# A helical minibinder against a CopY family regulator

The target was a CopY family transcriptional regulator from Eubacteriales. Its site was a largely helical surface, with leucines and phenylalanines amid charged residues.

Target sequence: MKASTSVRKERLSLNNNTQERLTAAELDIMLCLWKYTQPVRTARLLEDLQPVHSWTLSTLKVLLGRLEEKGYVQVTRQGRFTLYQPLVAEAEYRRRETGGLLHRFFGGSPQKLVASLVEDGSLTGEDIAALEAILRKAREDHADENL

Starting binder, 70 residues in two helices: SEVEEEMRQYEMLAAAYPKFIEFLRREAGSDQERRAVDRLEKKLGDELDMLYRLLEHALAAEAAAADDNQ

Modelled complex:
Amino acid sequence: MKASTSVRKERLSLNNNTQERLTAAELDIMLCLWKYTQPVRTARLLEDLQPVHSWTLSTLKVLLGRLEEKGYVQVTRQGRFTLYQPLVAEAEYRRRETGGLLHRFFGGSPQKLVASLVEDGSLTGEDIAALEAILRKAREDHADENL
Amino acid sequence: SEVEEEMRQYEMLAAAYPKFIEFLRREAGSDQERRAVDRLEKKLGDELDMLYRLLEHALAAEAAAADDNQ
């Protein structure tokens, strides 16, 4: 059986407002892009990022490729130049992040909070089980101290 | 404004976050559990830091727009 259906299924189950979040490095790039009103050349982005990152052009291109894969930037060519522009507006991304974090922290269950960490691959299954046990007990006490 | 409301929401998260982590840390009884709490702390802290950066950027943009429009 080919896995092409499972890739489409995964994307459909995530297509509302569960687009992958930006890493810190990716956010730095997007903050640069959001300052411009027109598509931006790779070299300009590299210059803008020099105060914060000492990336090579190759590293920046890899990160821009990840942003394209995640749906945050559109890549176009104009002559020999590759140009980048945001597909997701800053306000849209910010509202999504604020609402998502509020919902995970206060509006849902501790299990939903832990589930978001599983998607990132930051924790092992044993870590998840440990956190779930701790969070259940803490939830009971936290409701008493929710001030 | 919308950004100011979002900043208030951020402040609520930032205030609750360390209390939540500290409480979980007190409940952790093993090295594995402490490491799990440390990873949770880092993950949520990183998300809050990134949200704050977004809000600072948005406040600066809002201030610039107010100068031009009104």

All structures, and every verdict on binding, came from computation rather than measurement. Each candidate was compared with its parent, the best design up to that point.

## E6->Y

Binder E6, in helix 1, touched target T98 and formed a salt bridge with R94. With tyrosine there, the candidate scored below the parent. No reliable pose emerged, so a poor fit for the ring remained conjecture.

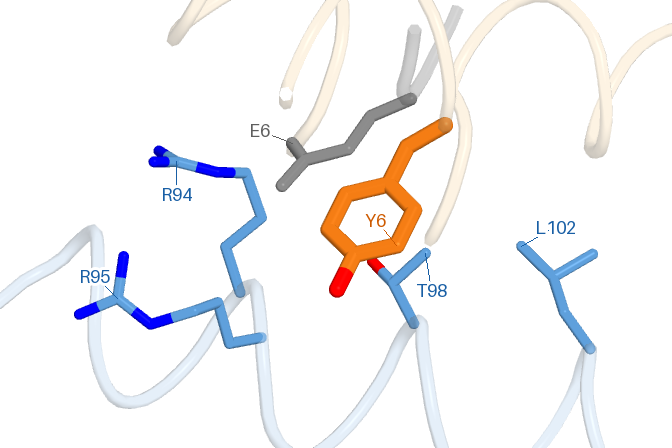
E6->Y near target R94 and T98, with the old side chain gray, the new one orange and target residues blue. Throughout, dashed lines are the polar contacts of just the one model drawn; some don't hold up in repeat predictions, and the text doesn't count them.

## E6->P and M12->V

Proline replaced the same glutamate, and valine replaced M12, which lay against target F106. The pair underperformed in silico. V12 still met F106, but P6 only grazed target T98, and the salt bridges to target R94 and R95 disappeared. Proline may have distorted the helix, though neither edit was isolated.

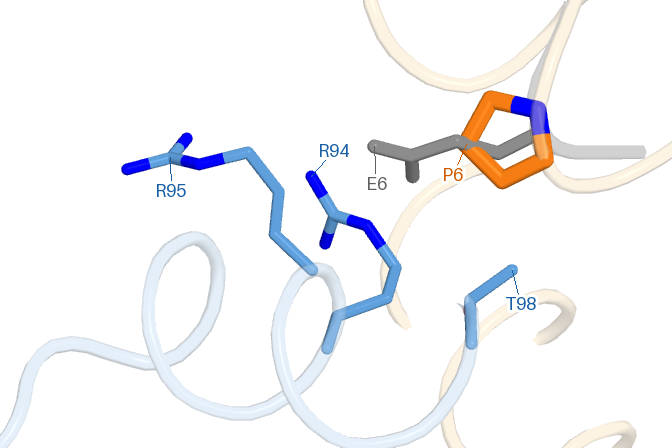
E6->P near target R94, R95 and T98.

## E56->M

Binder E56, in helix 2, had no lasting target contact. Methionine was predicted to be beneficial and was carried forward. It made no lasting contact either, so the interface did not explain the gain.

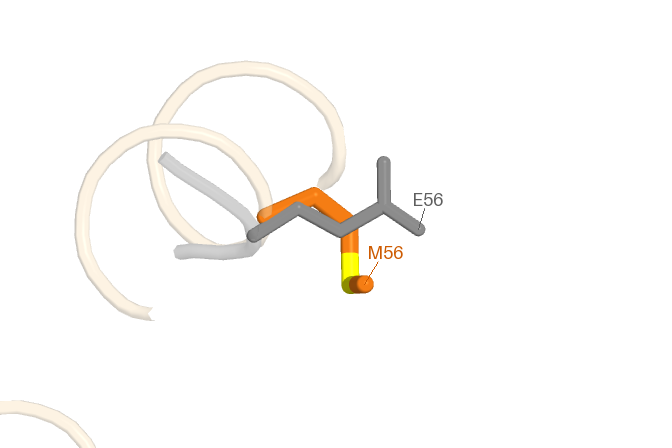
E56->M, with no target residue close enough to show.

## L40->I and L54->K

In helix 2, L40 touched target L131, while L54 nestled among target L27, W34, Y93 and R94. Editing both gave a candidate that scored far below the parent and could not be placed reliably. Burying lysine beside an arginine was a plausible cause, although isoleucine may have contributed.

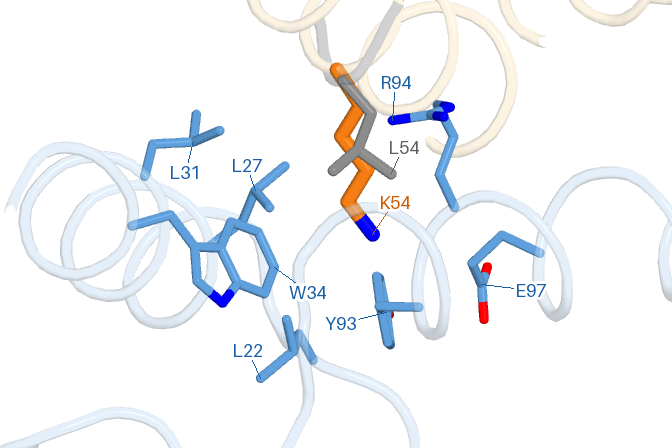
L54->K, laid onto the parent's pose, among target L27, W34, Y93 and R94.

## A16->L and Y17->F

These helix 1 neighbours both contacted target F105, and A16 also reached F106. The edits were predicted to be deleterious. L16 kept only F106 and F17 had no stable partner, suggesting that coverage of F105 mattered.

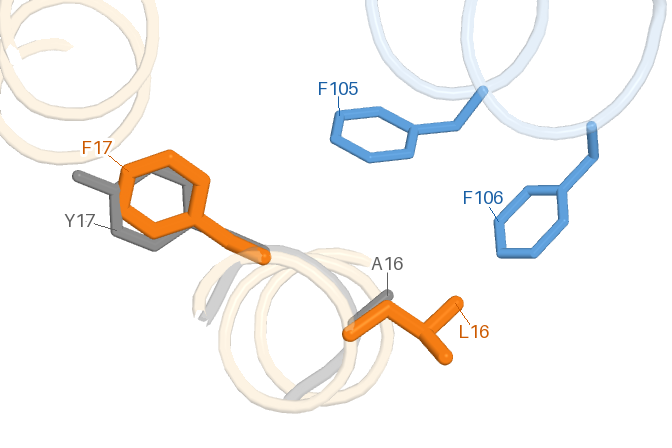
A16->L and Y17->F beside target F105 and F106.

## E2->Y and V3->Q

Near the binder's amino terminus, E2 paired with target R95 and V3 brushed R94. The edits were predicted to be neutral, and the parent was retained. Y2 lost the salt bridge while Q3 still brushed R94, so that charge pair appeared dispensable.

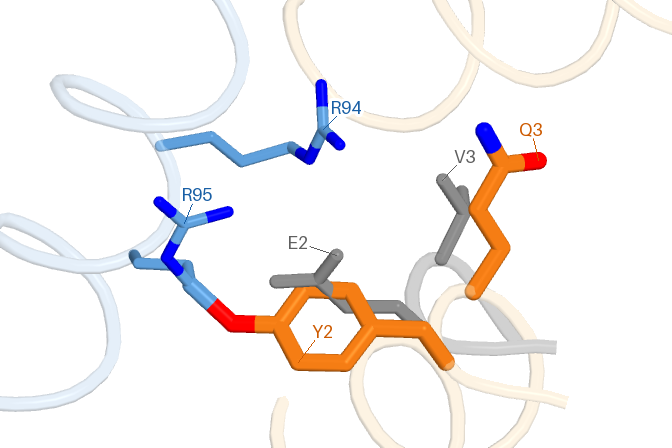
E2->Y and V3->Q near target R94 and R95.

## E27->K

E27, in helix 1, touched target A138 and hydrogen-bonded to H142, but lay near the like-charged D141. The lysine candidate scored below the parent. K27 formed a salt bridge with D141, touched target I134 and A138, and made a backbone hydrogen bond with K137. These gains left the result unexplained, unless losing the H142 bond outweighed them.

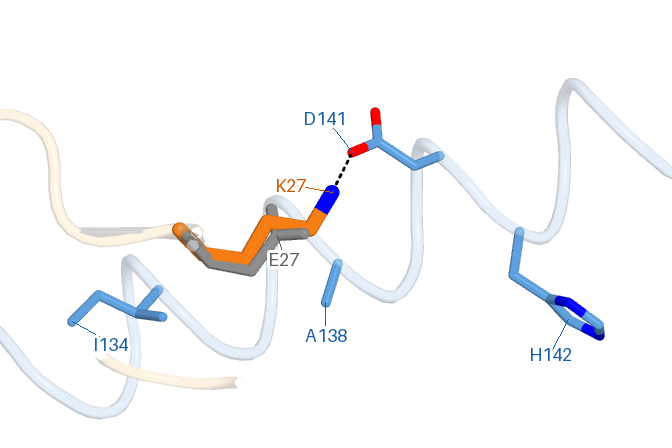
E27->K among target I134, A138, D141 and H142.

## F23->L and L55->Y

F23 in helix 1 rested on target A138, and L55 in helix 2 on target R94. This candidate underperformed in silico. Both contacts survived, and Y55 added a hydrogen bond to target T98, so the contacts offered no clear reason.

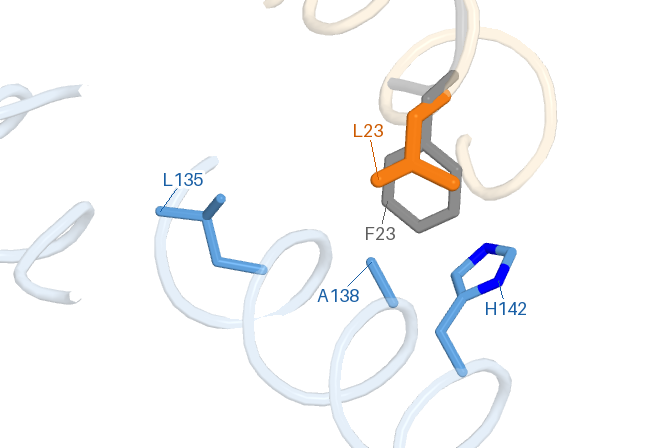
F23->L near target L135, A138 and H142.

## A16->P and A36->V

Binder A16 faced target F105 and F106, while A36, in helix 2, faced target D127 and L131. Together the edits were predicted to be strongly deleterious. V36 kept its partners, but P16 lost both, and binder Q9 left target T98. Proline, which lacks a backbone amide hydrogen, probably disturbed helix 1, though valine's share was unknown.

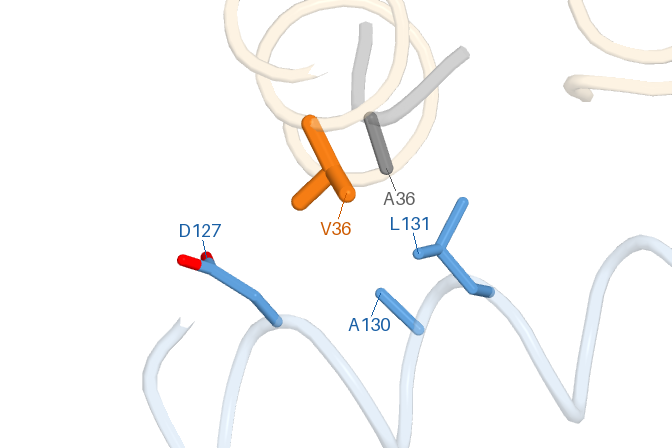
A36->V against target D127, A130 and L131.

## M12->F

Binder M12 lay against target F106. With phenylalanine in its place, the design scored below the parent. The contact persisted; flexible methionine perhaps fitted it better than a rigid ring.

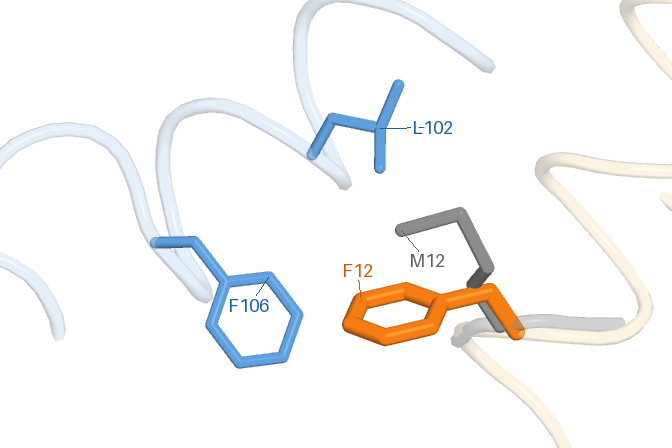
M12->F beside target L102 and F106.

## E47->W

E47, in helix 2, formed salt bridges with target R21 and R104, close to the acidic D120. Tryptophan underperformed by a wide margin in silico. It touched target R21, L101 and L117 and hydrogen-bonded to E97, but these contacts apparently could not replace the lost charge pairing.

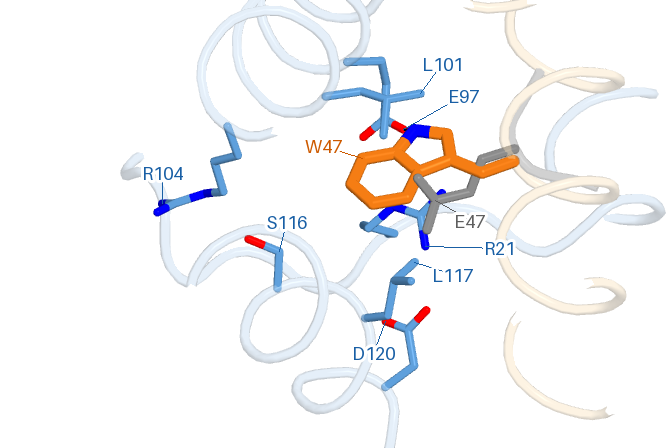
E47->W among target R21, E97, L101, R104 and L117.

## M12->V and E33->Q

Binder M12 touched target F106; E33, in helix 2, touched target A130 and I134 and paired with K137. The candidate scored below the parent. Packing was preserved but the salt bridge vanished, a possible cost that could not be separated from valine's.

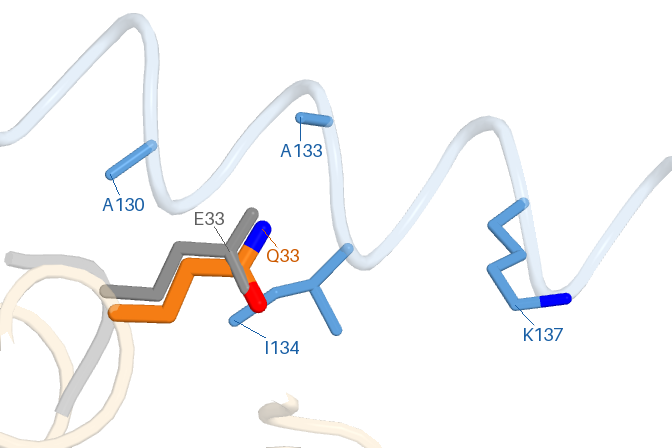
E33->Q near target A130, I134 and K137.

## E33->F and H57->I

Phenylalanine replaced that same glutamate, and isoleucine replaced H57, which touched target L31 and hydrogen-bonded to E90. The combination was predicted to be strongly deleterious. F33 moved to target L123, I57 kept only L31, and binder A36 and L40 both left target L131. Lost polar bonds and rearranged helix 2 packing probably contributed.

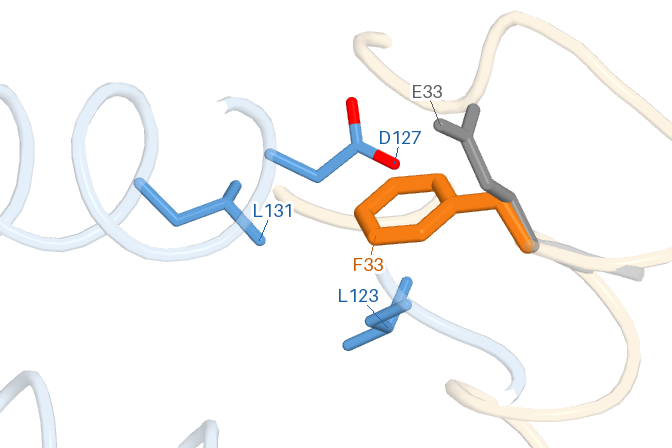
E33->F near target L123, D127 and L131, with the parent laid onto the new pose.

## E6->Q and D49->G

Binder E6 paired with target R94, whereas D49, in helix 2, had no regular partner. This candidate outperformed the parent in silico and replaced it. Q6 hydrogen-bonded to R94 and touched target T98; G49 remained uninvolved. A neutral amide seemed sufficient beside the arginine, but either edit could have supplied the gain.

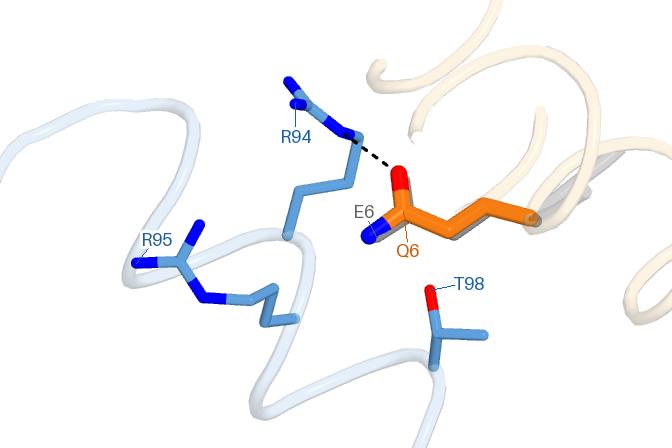
E6->Q beside target R94, R95 and T98.

## E2->S and E47->Q

Binder E2 paired with target R95, and E47 with target R21 and R104. Removing both charges was predicted to be deleterious. S2 lost contact, Q47 traded its salt bridges for a hydrogen bond to R104, and binder K43 lost its bridge to target D120. Since E2 had seemed dispensable, position 47 was the likelier cause.

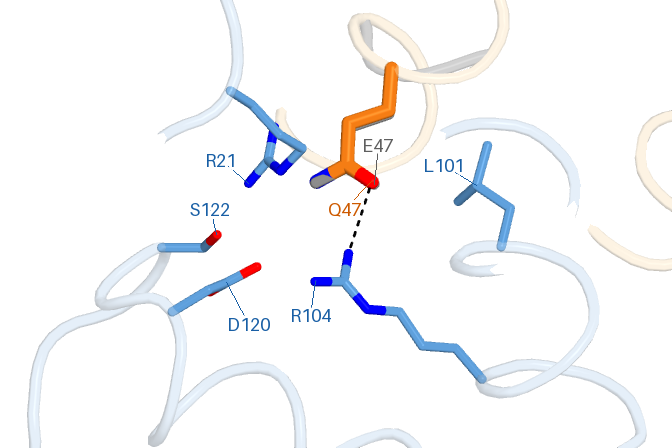
E47->Q among target R21, L101, R104 and D120.

## L40->K

Binder L40 lay against target L131. The lysine candidate scored below the parent. K40 merely skimmed target R104, and the pose shifted, taking binder M12 and L13 off target F106. The hydrophobic patch presumably could not accommodate a charge.

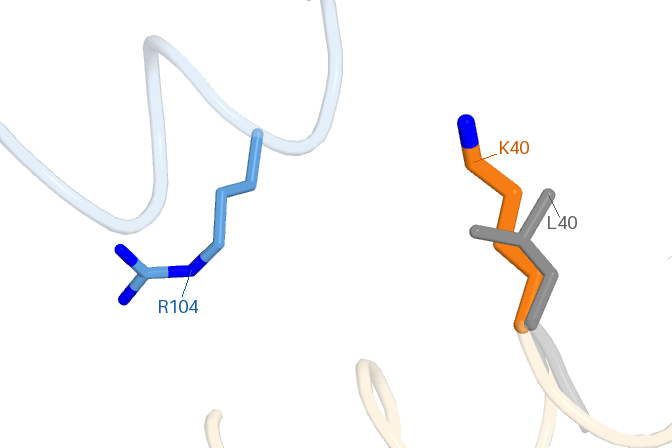
L40->K near target R104, with the parent laid onto the new pose.

## G29->Y and H57->Y

G29, in the binder's loop, grazed target K137, and H57 touched target L31. The two tyrosines underperformed in silico. Y29 gained nothing, while Y57 added contacts with target W34, K35 and E90, including backbone hydrogen bonds. The larger footprint did not explain the decline; the loop may have needed glycine's flexibility.

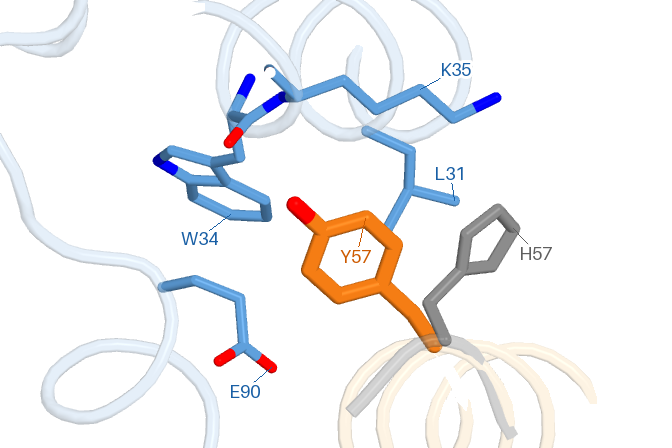
H57->Y among target L31, W34, K35 and E90.

## P18->V and E47->D

P18, in helix 1, had no persistent target contact, while E47 bridged target R21 and R104 near D120. The candidate scored above the parent, and both edits were kept. The shorter D47 preserved both salt bridges without approaching D120, and V18 stayed off the interface. Reduced repulsion, a more regular helix without proline, or both could account for the gain.

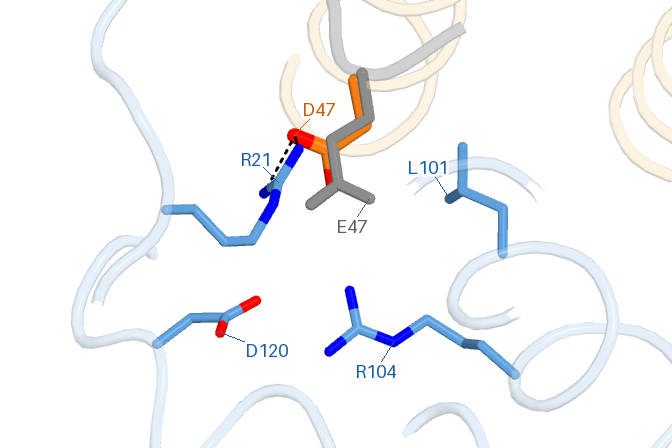
E47->D among target R21, R104 and D120.

## The resulting design

The best design carried E6->Q, P18->V, E47->D, D49->G and E56->M. It scored far above the start, with a confidently predicted interface.

Final sequence: SEVEEQMRQYEMLAAAYVKFIEFLRREAGSDQERRAVDRLEKKLGDDLGMLYRLLMHALAAEAAAADDNQ

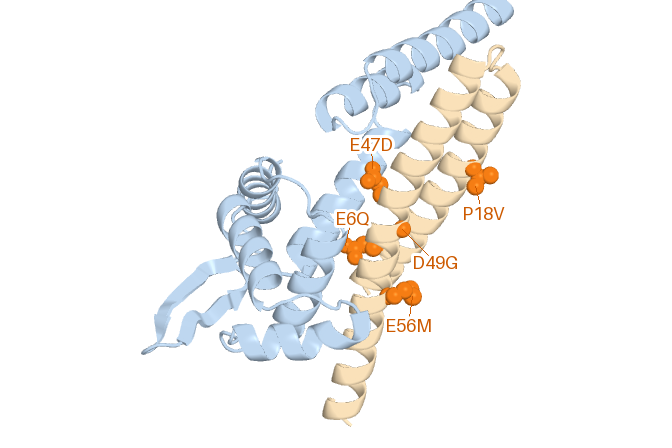
The final complex, with the target pale blue, the binder pale orange and side chains that differ from the start as orange spheres.

## What this target wanted from a binder

The predictions favored hydrophobic side chains along both helices. Binder M12, L13, A16, Y17 and L44 covered the region around target F105 and F106. Binder A36 and L40 met target L131, and binder L54 sat among target L27, W34 and Y93.

Around this core, they favored an acid at binder position 47 for target R21 and R104, with aspartate in the best design. That design also paired binder E33, R39, K43 and R53 with target K137, D127, D120 and D28, respectively. Glutamine sufficed at position 6, and the charge at position 2 appeared optional. Positions 18, 49 and 56 changed without engaging the target, though only the last was tested alone.

The predictions disfavored lysine at binder positions 27 and 40, and the aromatic rings tried at 6, 12 and 47. Candidates with lysine at 54 or new prolines in helix 1 also fell behind, although each carried a second edit. Extra contacts alone were a poor guide to predicted binding.